An exposed strand flanked by lysines and arginines poses a twofold chemical problem: a partner has to satisfy its backbone hydrogen bonds while accommodating the charged and hydrophobic side chains around it. The site considered here lies on a bacterial 8-oxo-dGTP diphosphatase. All structures and outcomes below are computed rather than measured, and real binding may differ.

Target sequence: MPEETKLLKVVAGIVLRGRTALFAQRPAGKSYAGQWEFPGGKAEPGECLCEALQRELMEELRIRPLKFRLWKAITKSYTRTRIRLYFYIIPEFEGTPNACEGQQIAWLLPQHALDLPLLAADVPIVRALAFEIERC

Starting minibinder, 69 residues: ELLEDDEGWVIVDFENGTWYYSDASGKIPYSGRFSDLLEEYDLDLDLNDPEGAEFFVDFIESLAEEFEQ

In silico complex, binder last:
């Protein structure tokens, strides 16, 4: 085994408004340009996951989560890297989302978001969210 | 031989209190409920606490690695 495998922790916010969730489209010039995802980003060294979630949402959208809970975590292993995505449900937030990093944003019903080019890791999460929202 | 490609997934579902490991072929050789793990390994964790939840994710991942041996 390699002596050291890096773990990249990524937080993602499922910001809810009614039966819709907020999605962001990766801008030109970035990896996976044009793909849609839940807003979020990498946790910084020494930063807890809650701090990372709050910071990323403020930087990207100028919103502050008022209530949030860890919904699902997915870990995918690659040769020398593990990527762990922590998806938080955010039913309440303060502020009006404003795309601060050149991305497009949209409030979408999760089942409609499945018709967009979603980032691969988000697809099963969006599918699960669509199922939960349709049950309610 | 130990191939570390993008074959496996560890999924931890806090909504339903379940976890699973999916291998490269799409099979799910290991899965379970949080309650079974907490009881079997005598874990005293508060999964509503962020640190407890993060520890539990680490624990499940380590357990999945042992199953791969």
């Amino acid at each position: 085994m390699p002596e050291e495998t890096k773990l990249l922790k990524v937080v993602a916010g499922i910001v809810l408004r009614g039966r819709t969730a907020l999605f962001a489209q990766r801008p030109a010039g970035k990896s996976y340009a044009g793909q849609w995802e839940f807003p979020g980003g990498k946790a910084e060294p020494g930063e807890c996951l809650c701090e990372a979630l709050q910071r990323e949402l403020m930087e990207e959208l100028r919103i502050r989560p008022l209530k949030f809970r860890l919904w699902k975590a997915i870990t995918k292993s690659y040769t020398r890297t593990r990527i762990r995505l922590y998806f938080y449900i955010i039913p309440e937030f303060e502020g009006t989302p404003n795309a601060c990093e050149g991305q497009q944003i949209a409030w979408l019903l999760p089942q409609h978001a499945l018709d967009l080019p979603l980032l691969a890791a988000d697809v099963p999460i969006v599918r699960a969210l669509a199922f939960e929202i349709e049950r309610c | 031989e130990l191939l570390e490609d993008d074959e496996g997934w560890v999924i931890v579902d806090f909504e339903n209190g379940t976890w699973y490991y999916s291998d490269a072929s799409g099979k799910i050789p290991y899965s379970g409920r949080f309650s079974d793990l907490l009881e079997e390994y005598d874990l005293d964790l508060d999964l509503n606490d962020p640190e407890g939840a993060e520890f539990f994710v680490d624990f499940i991942e380590s357990l999945a690695e042992e199953f791969e041996q």

In the starting model, the binder's first strand and the following loop pair with the backbone of target W71, A73 and T75, while its second helix presents acidic side chains to target K9, R82 and R84. Each step modifies the incumbent, the best design so far, and is compared with it. Substitutions are always in the binder.

Step 1 makes E61H in the second helix, where the glutamate rests against target T75 and R82 and forms salt bridges with R82 and R84. When E61H is introduced into the incumbent, predicted binding declines, and the substitution is dropped. Histidine retains the packing and hydrogen-bonds to target R82, but the salt bridges are gone, which probably accounts for the decline.

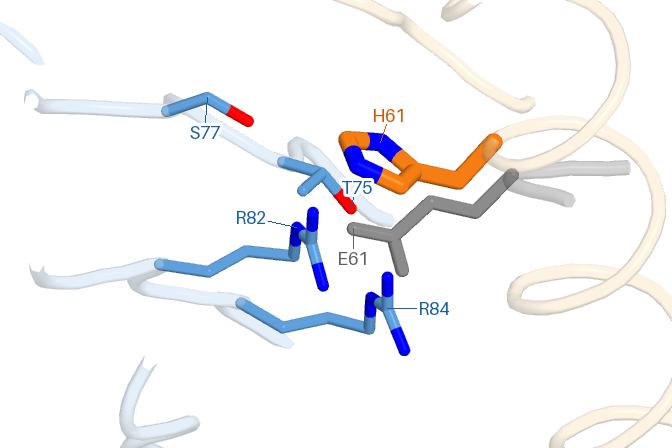
E61H beside target T75, S77, R82 and R84, with the old side chain gray, the new one orange and target residues blue. Dashes in these pictures mark polar contacts in a single prediction; the text follows the consensus of the predictions, so the two can differ.

Step 2 combines D5E in the N-terminal loop with E7K in the first strand. Binder D5 has no stable contact, and E7 only grazes target K76 and S77. For this pair, the model expects binding to rise, and both are carried forward. E5 now pairs its backbone with target T79, while K7 does so with S77 and lies against S77, Y78 and T79. Binder E4 gains contacts with target Y78 through R80, although binder E15 loses its salt bridge to target R69. Extended strand pairing is the likely benefit, but neither substitution can be credited alone.

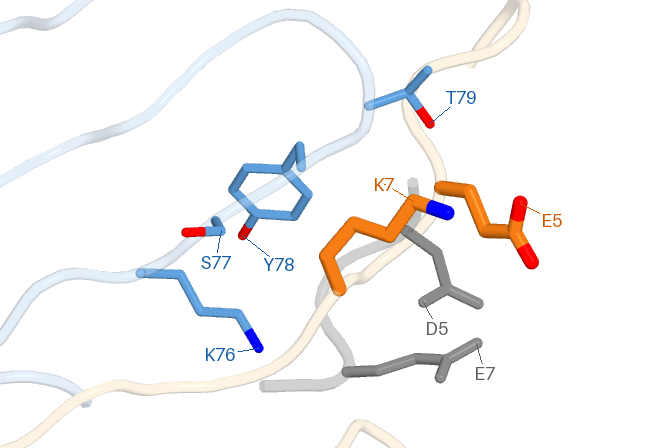
D5E and E7K with target K76, S77, Y78 and T79.

Step 3 makes V10Q and D13G in the first strand. V10 shares a backbone hydrogen bond with target T75, and D13 forms a salt bridge with target K72. The variant is annotated as strongly affinity-lowering in the prediction and is discarded. The model cannot place this binder reliably, so there are no new contacts to read. Losing a strand-favoring valine while gaining a flexible glycine may destabilize the pairing strand.

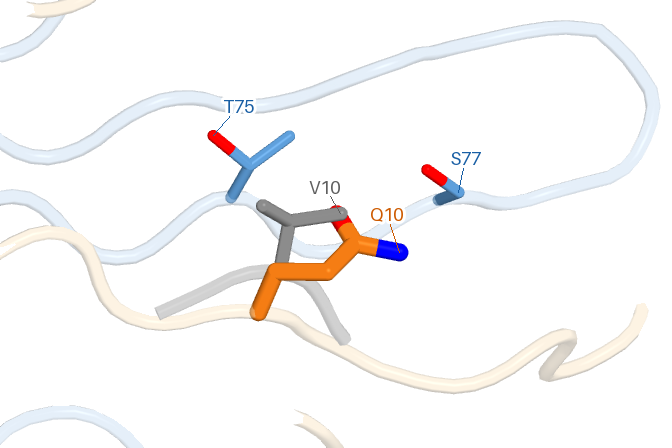
V10Q with target T75 and S77.

Step 4 pairs D13N in the strand with E65Y in the second helix, replacing acids that form salt bridges with target K72 and R82, respectively. Computed against the incumbent, the outcome is flat for binding, and neither is kept. N13 only brushes target W71 and K72, as Y65 does R82. These salt bridges appear dispensable here, perhaps because water competes well for exposed charges.

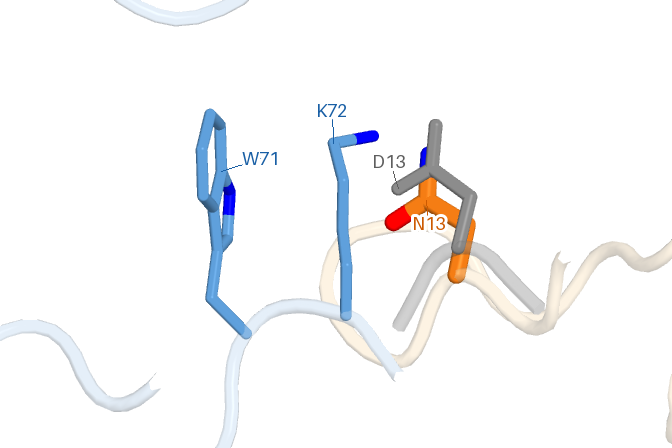
D13N with target W71 and K72.

Step 5 makes E5K, reversing the charge of a loop residue whose backbone hydrogen-bonds to target T79. With lysine swapped in, the design is predicted to bind much like the incumbent, which stays. K5 makes the same bonds, as befits a contact that runs through the main chain.

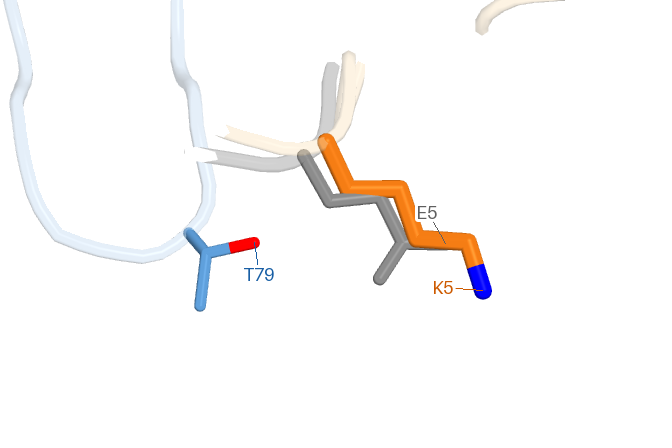
E5K with target T79.

Step 6 makes L3H at a loop position in glancing contact with target T79. When it is introduced, modelled binding holds steady, and leucine is retained. Histidine is just as peripheral, suggesting that this side chain contributes little to the interface.

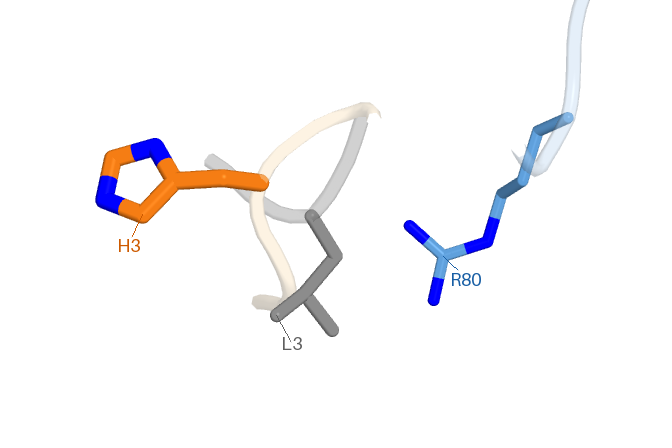
L3H with target R80.

Step 7 makes E4Q in the same loop. The glutamate lies against target Y78 and R80 and hydrogen-bonds to T81 and the backbone of T79 and R80. For E4Q, the model expects binding to hold, and the incumbent stands. Glutamine preserves these contacts and also reaches the backbone of target T81, so polar hydrogen bonding seems to matter more here than charge.

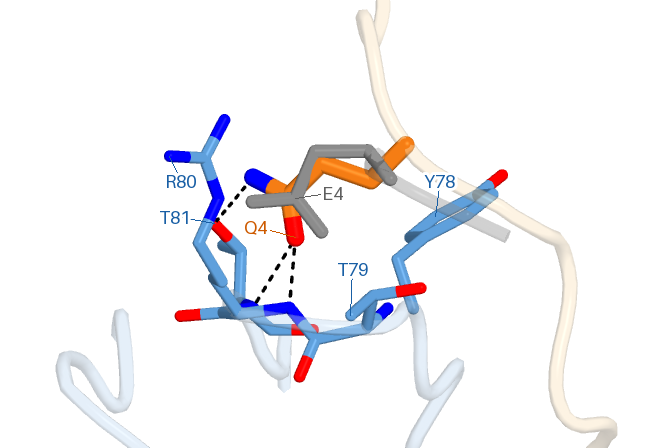
E4Q with target Y78, T79, R80 and T81.

Step 8 makes A64M in the second helix, where alanine has no persistent contact with the target. The variant is annotated as affinity-enhancing by the model and becomes the incumbent. Methionine has no persistent contact either. Elsewhere, binder E15 recovers its salt bridge with target R69, binder E54 meets target Y86, and binder V57 leaves target A73. The effect may be indirect, since no contact at position 64 explains it.

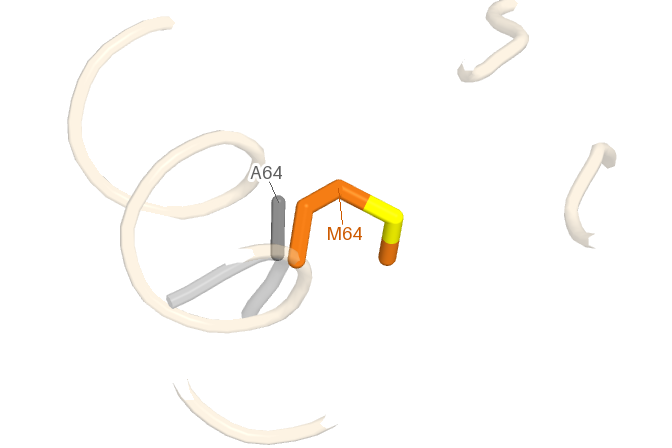
A64M, with no target residue near enough to be drawn.

Step 9 combines E4Y with V57Y. Binder E4 engages the target from Y78 to T81, and V57, in the second helix, sits against target R84. With both tyrosines swapped in, the design ends up a far weaker binder in the prediction and is set aside. No dependable bound arrangement emerges. Either ring could crowd the interface, and this step cannot distinguish them.

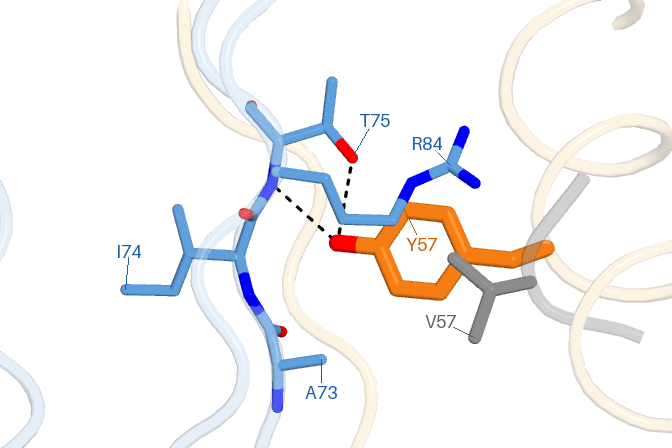
V57Y with target A73, I74, T75 and R84.

Step 10 makes V57Y alone, again replacing the valine that touches target R84. Computed against the incumbent, the outcome is strongly negative for binding, and valine stays. The complex again cannot be modelled with confidence, so V57Y is sufficient for a large loss. Tyrosine is probably too bulky for the space between the binder's helix and the target's sheet.

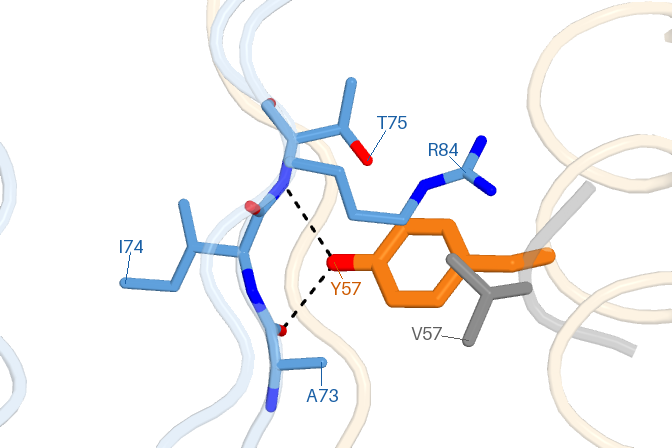
V57Y beside target A73, I74, T75 and R84.

Step 11 makes E4W, replacing the loop glutamate that hydrogen-bonds to target T79, R80 and T81. When it is introduced, predicted binding declines sharply, and it is rejected. Tryptophan leans on target Y78 and T81 but makes none of those hydrogen bonds. Given that glutamine is tolerated, the likely cause is the lost polar network or the added bulk, rather than the lost charge.

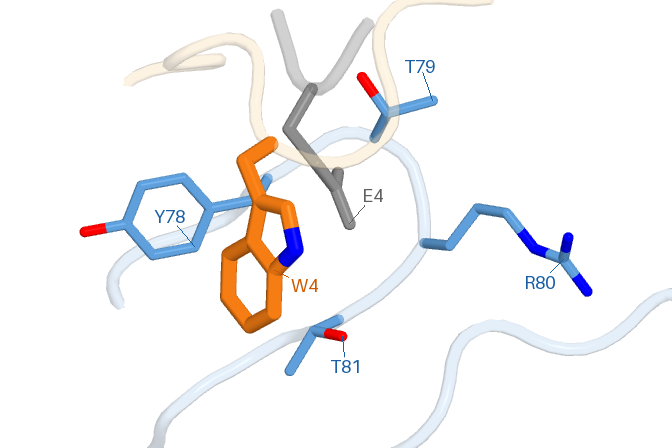
E4W with target Y78, T79, R80 and T81.

Step 12 makes E65D near the end of the second helix. In the current incumbent, this glutamate no longer has a stable target contact. For E65D, the model expects binding to rise, and the substitution is carried forward. Aspartate forms a salt bridge with target R82, and binder E61 gains packing against the same arginine. The shorter side chain may position its carboxylate better, although step 4 suggests that a salt bridge here does not always help.

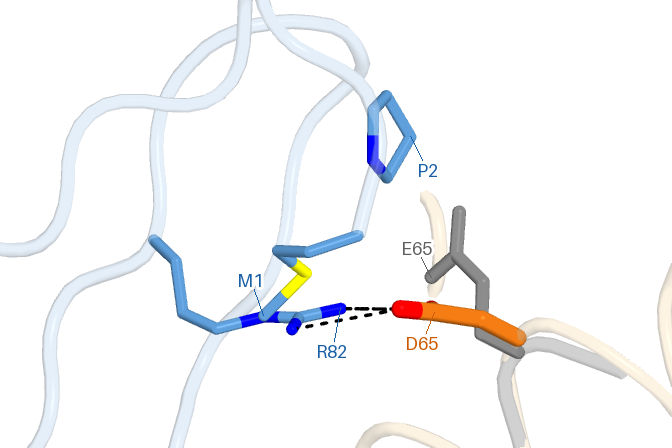
E65D with target M1, P2 and R82.

Step 13 makes E4D, shortening the loop side chain that engages target Y78 through T81. The variant is annotated as affinity-preserving in the prediction and is not adopted. Aspartate still rests against target Y78 and R80 and hydrogen-bonds to the backbone of T79, R80 and T81. This target loop evidently accepts some variation in the length of its polar partner.

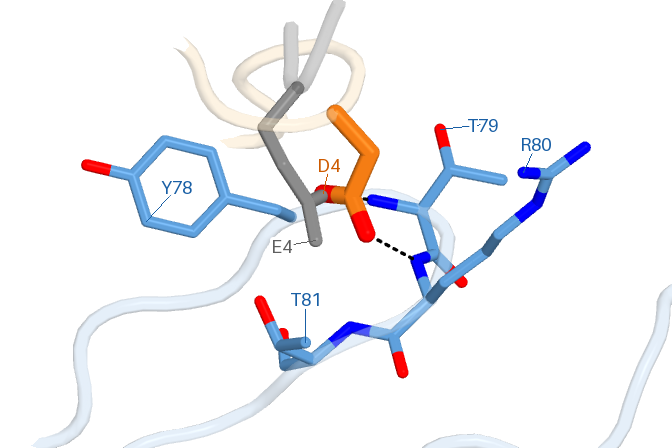
E4D with target Y78, T79, R80 and T81.

Step 14 makes D58L in the second helix, where aspartate forms a salt bridge with target R84. With leucine swapped in, the design is expected to bind about as well as the incumbent, which is kept. Leucine lies against the arginine instead. Nonpolar contact may offset the lost ion pair, particularly with binder E61 nearby to supply a countercharge.

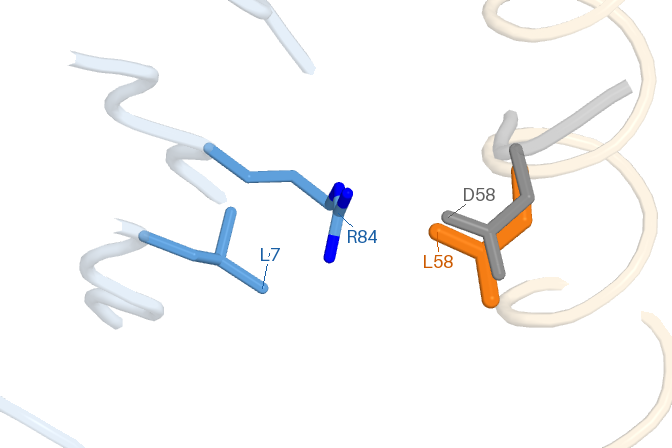
D58L with target L7 and R84.

Step 15 makes G8Q in the first strand, where glycine pairs its backbone with target S77. Computed against the incumbent, the outcome is strongly negative for binding, and glycine stays. Glutamine keeps the backbone bond and binder P50 gains contact with target C50, but binder E4 loses its hold on target R80 and its hydrogen bond to T81. A side chain at position 8 may disfavor the backbone shape that positions the N-terminal loop.

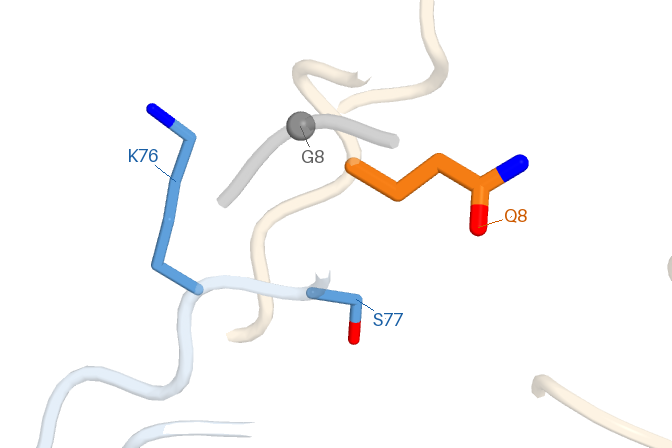
G8Q with target K76 and S77.

Step 16 combines E4N in the loop with V10H in the strand. E4 contacts target Y78 through T81, and V10 pairs with target T75. When both are introduced, modelled binding declines steeply, and neither is kept. H10 retains the backbone bond. N4 keeps target Y78, T81 and the R80 backbone but loses the T79 bond and the R80 packing. Binder E54 also leaves target Y86, while binder P50 meets target C50. Either substitution could be responsible, though both variants lacking V10 fare poorly.

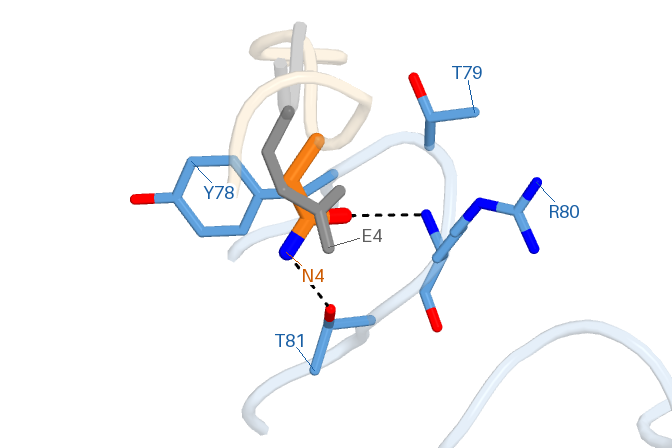
E4N with target Y78, T79, R80 and T81.

Step 17 pairs E15Q, just after the first strand, with E61D in the second helix. E15 contacts target W71 and forms a salt bridge with R69, while E61 engages target T75, R82 and R84. For this pair, the model expects binding to hold, and the incumbent remains. Q15 keeps W71 without the R69 bridge, and D61 keeps T75 and the R84 bridge but releases R82. Together with step 1, this suggests that target R84 is the more important charge partner for binder position 61.

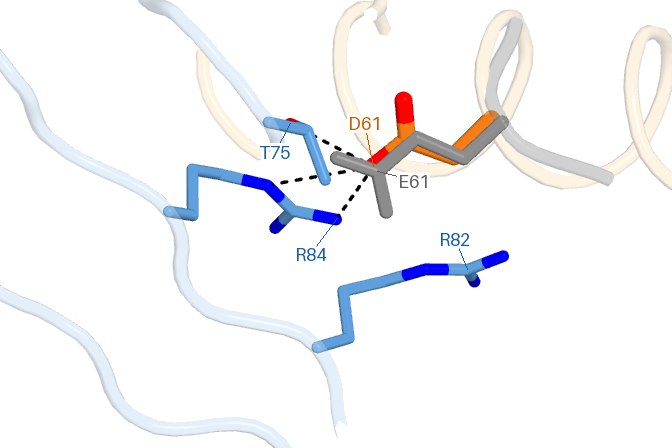
E61D with target T75, R82 and R84.

The best design overall is the incumbent from step 12, carrying D5E, E7K, A64M and E65D. It is predicted to bind far better than the starting design, and its interface is modelled with confidence.

Final sequence: ELLEEDKGWVIVDFENGTWYYSDASGKIPYSGRFSDLLEEYDLDLDLNDPEGAEFFVDFIESLMDEFEQ

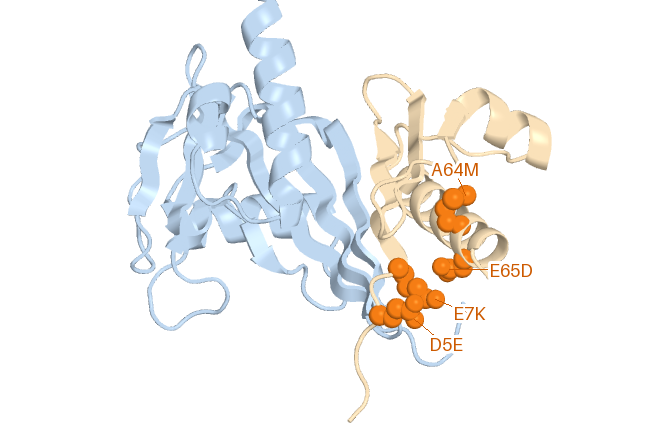
The whole final complex, with the target pale blue, the binder pale orange and side chains that differ from the start as orange spheres.

The predictions favor a binder that pairs along the target backbone from W71 to T79, using binder positions 5, 7, 8, 10, 12 and 14. Hydrophobic side chains accompany this pairing, with binder W9 and I11 against target I74 and binder F14 against target L70 and W71, although these three are never varied. Binder position 8 favors glycine over glutamine, and valine is the cautious choice at 10. Position 4 suits glutamate, glutamine or aspartate, each able to hydrogen-bond to the target loop.

On the binder's second helix, the predictions favor a compact valine at 57, an acid at 61 facing target R84, aspartate at 65 facing target R82 and, for unclear reasons, methionine at 64. Charge appears negotiable at binder positions 5, 13, 15 and 58. The changes to avoid are large aromatic rings at 4 or 57, histidine in place of the acid at 61, and substitutions likely to distort the pairing strand.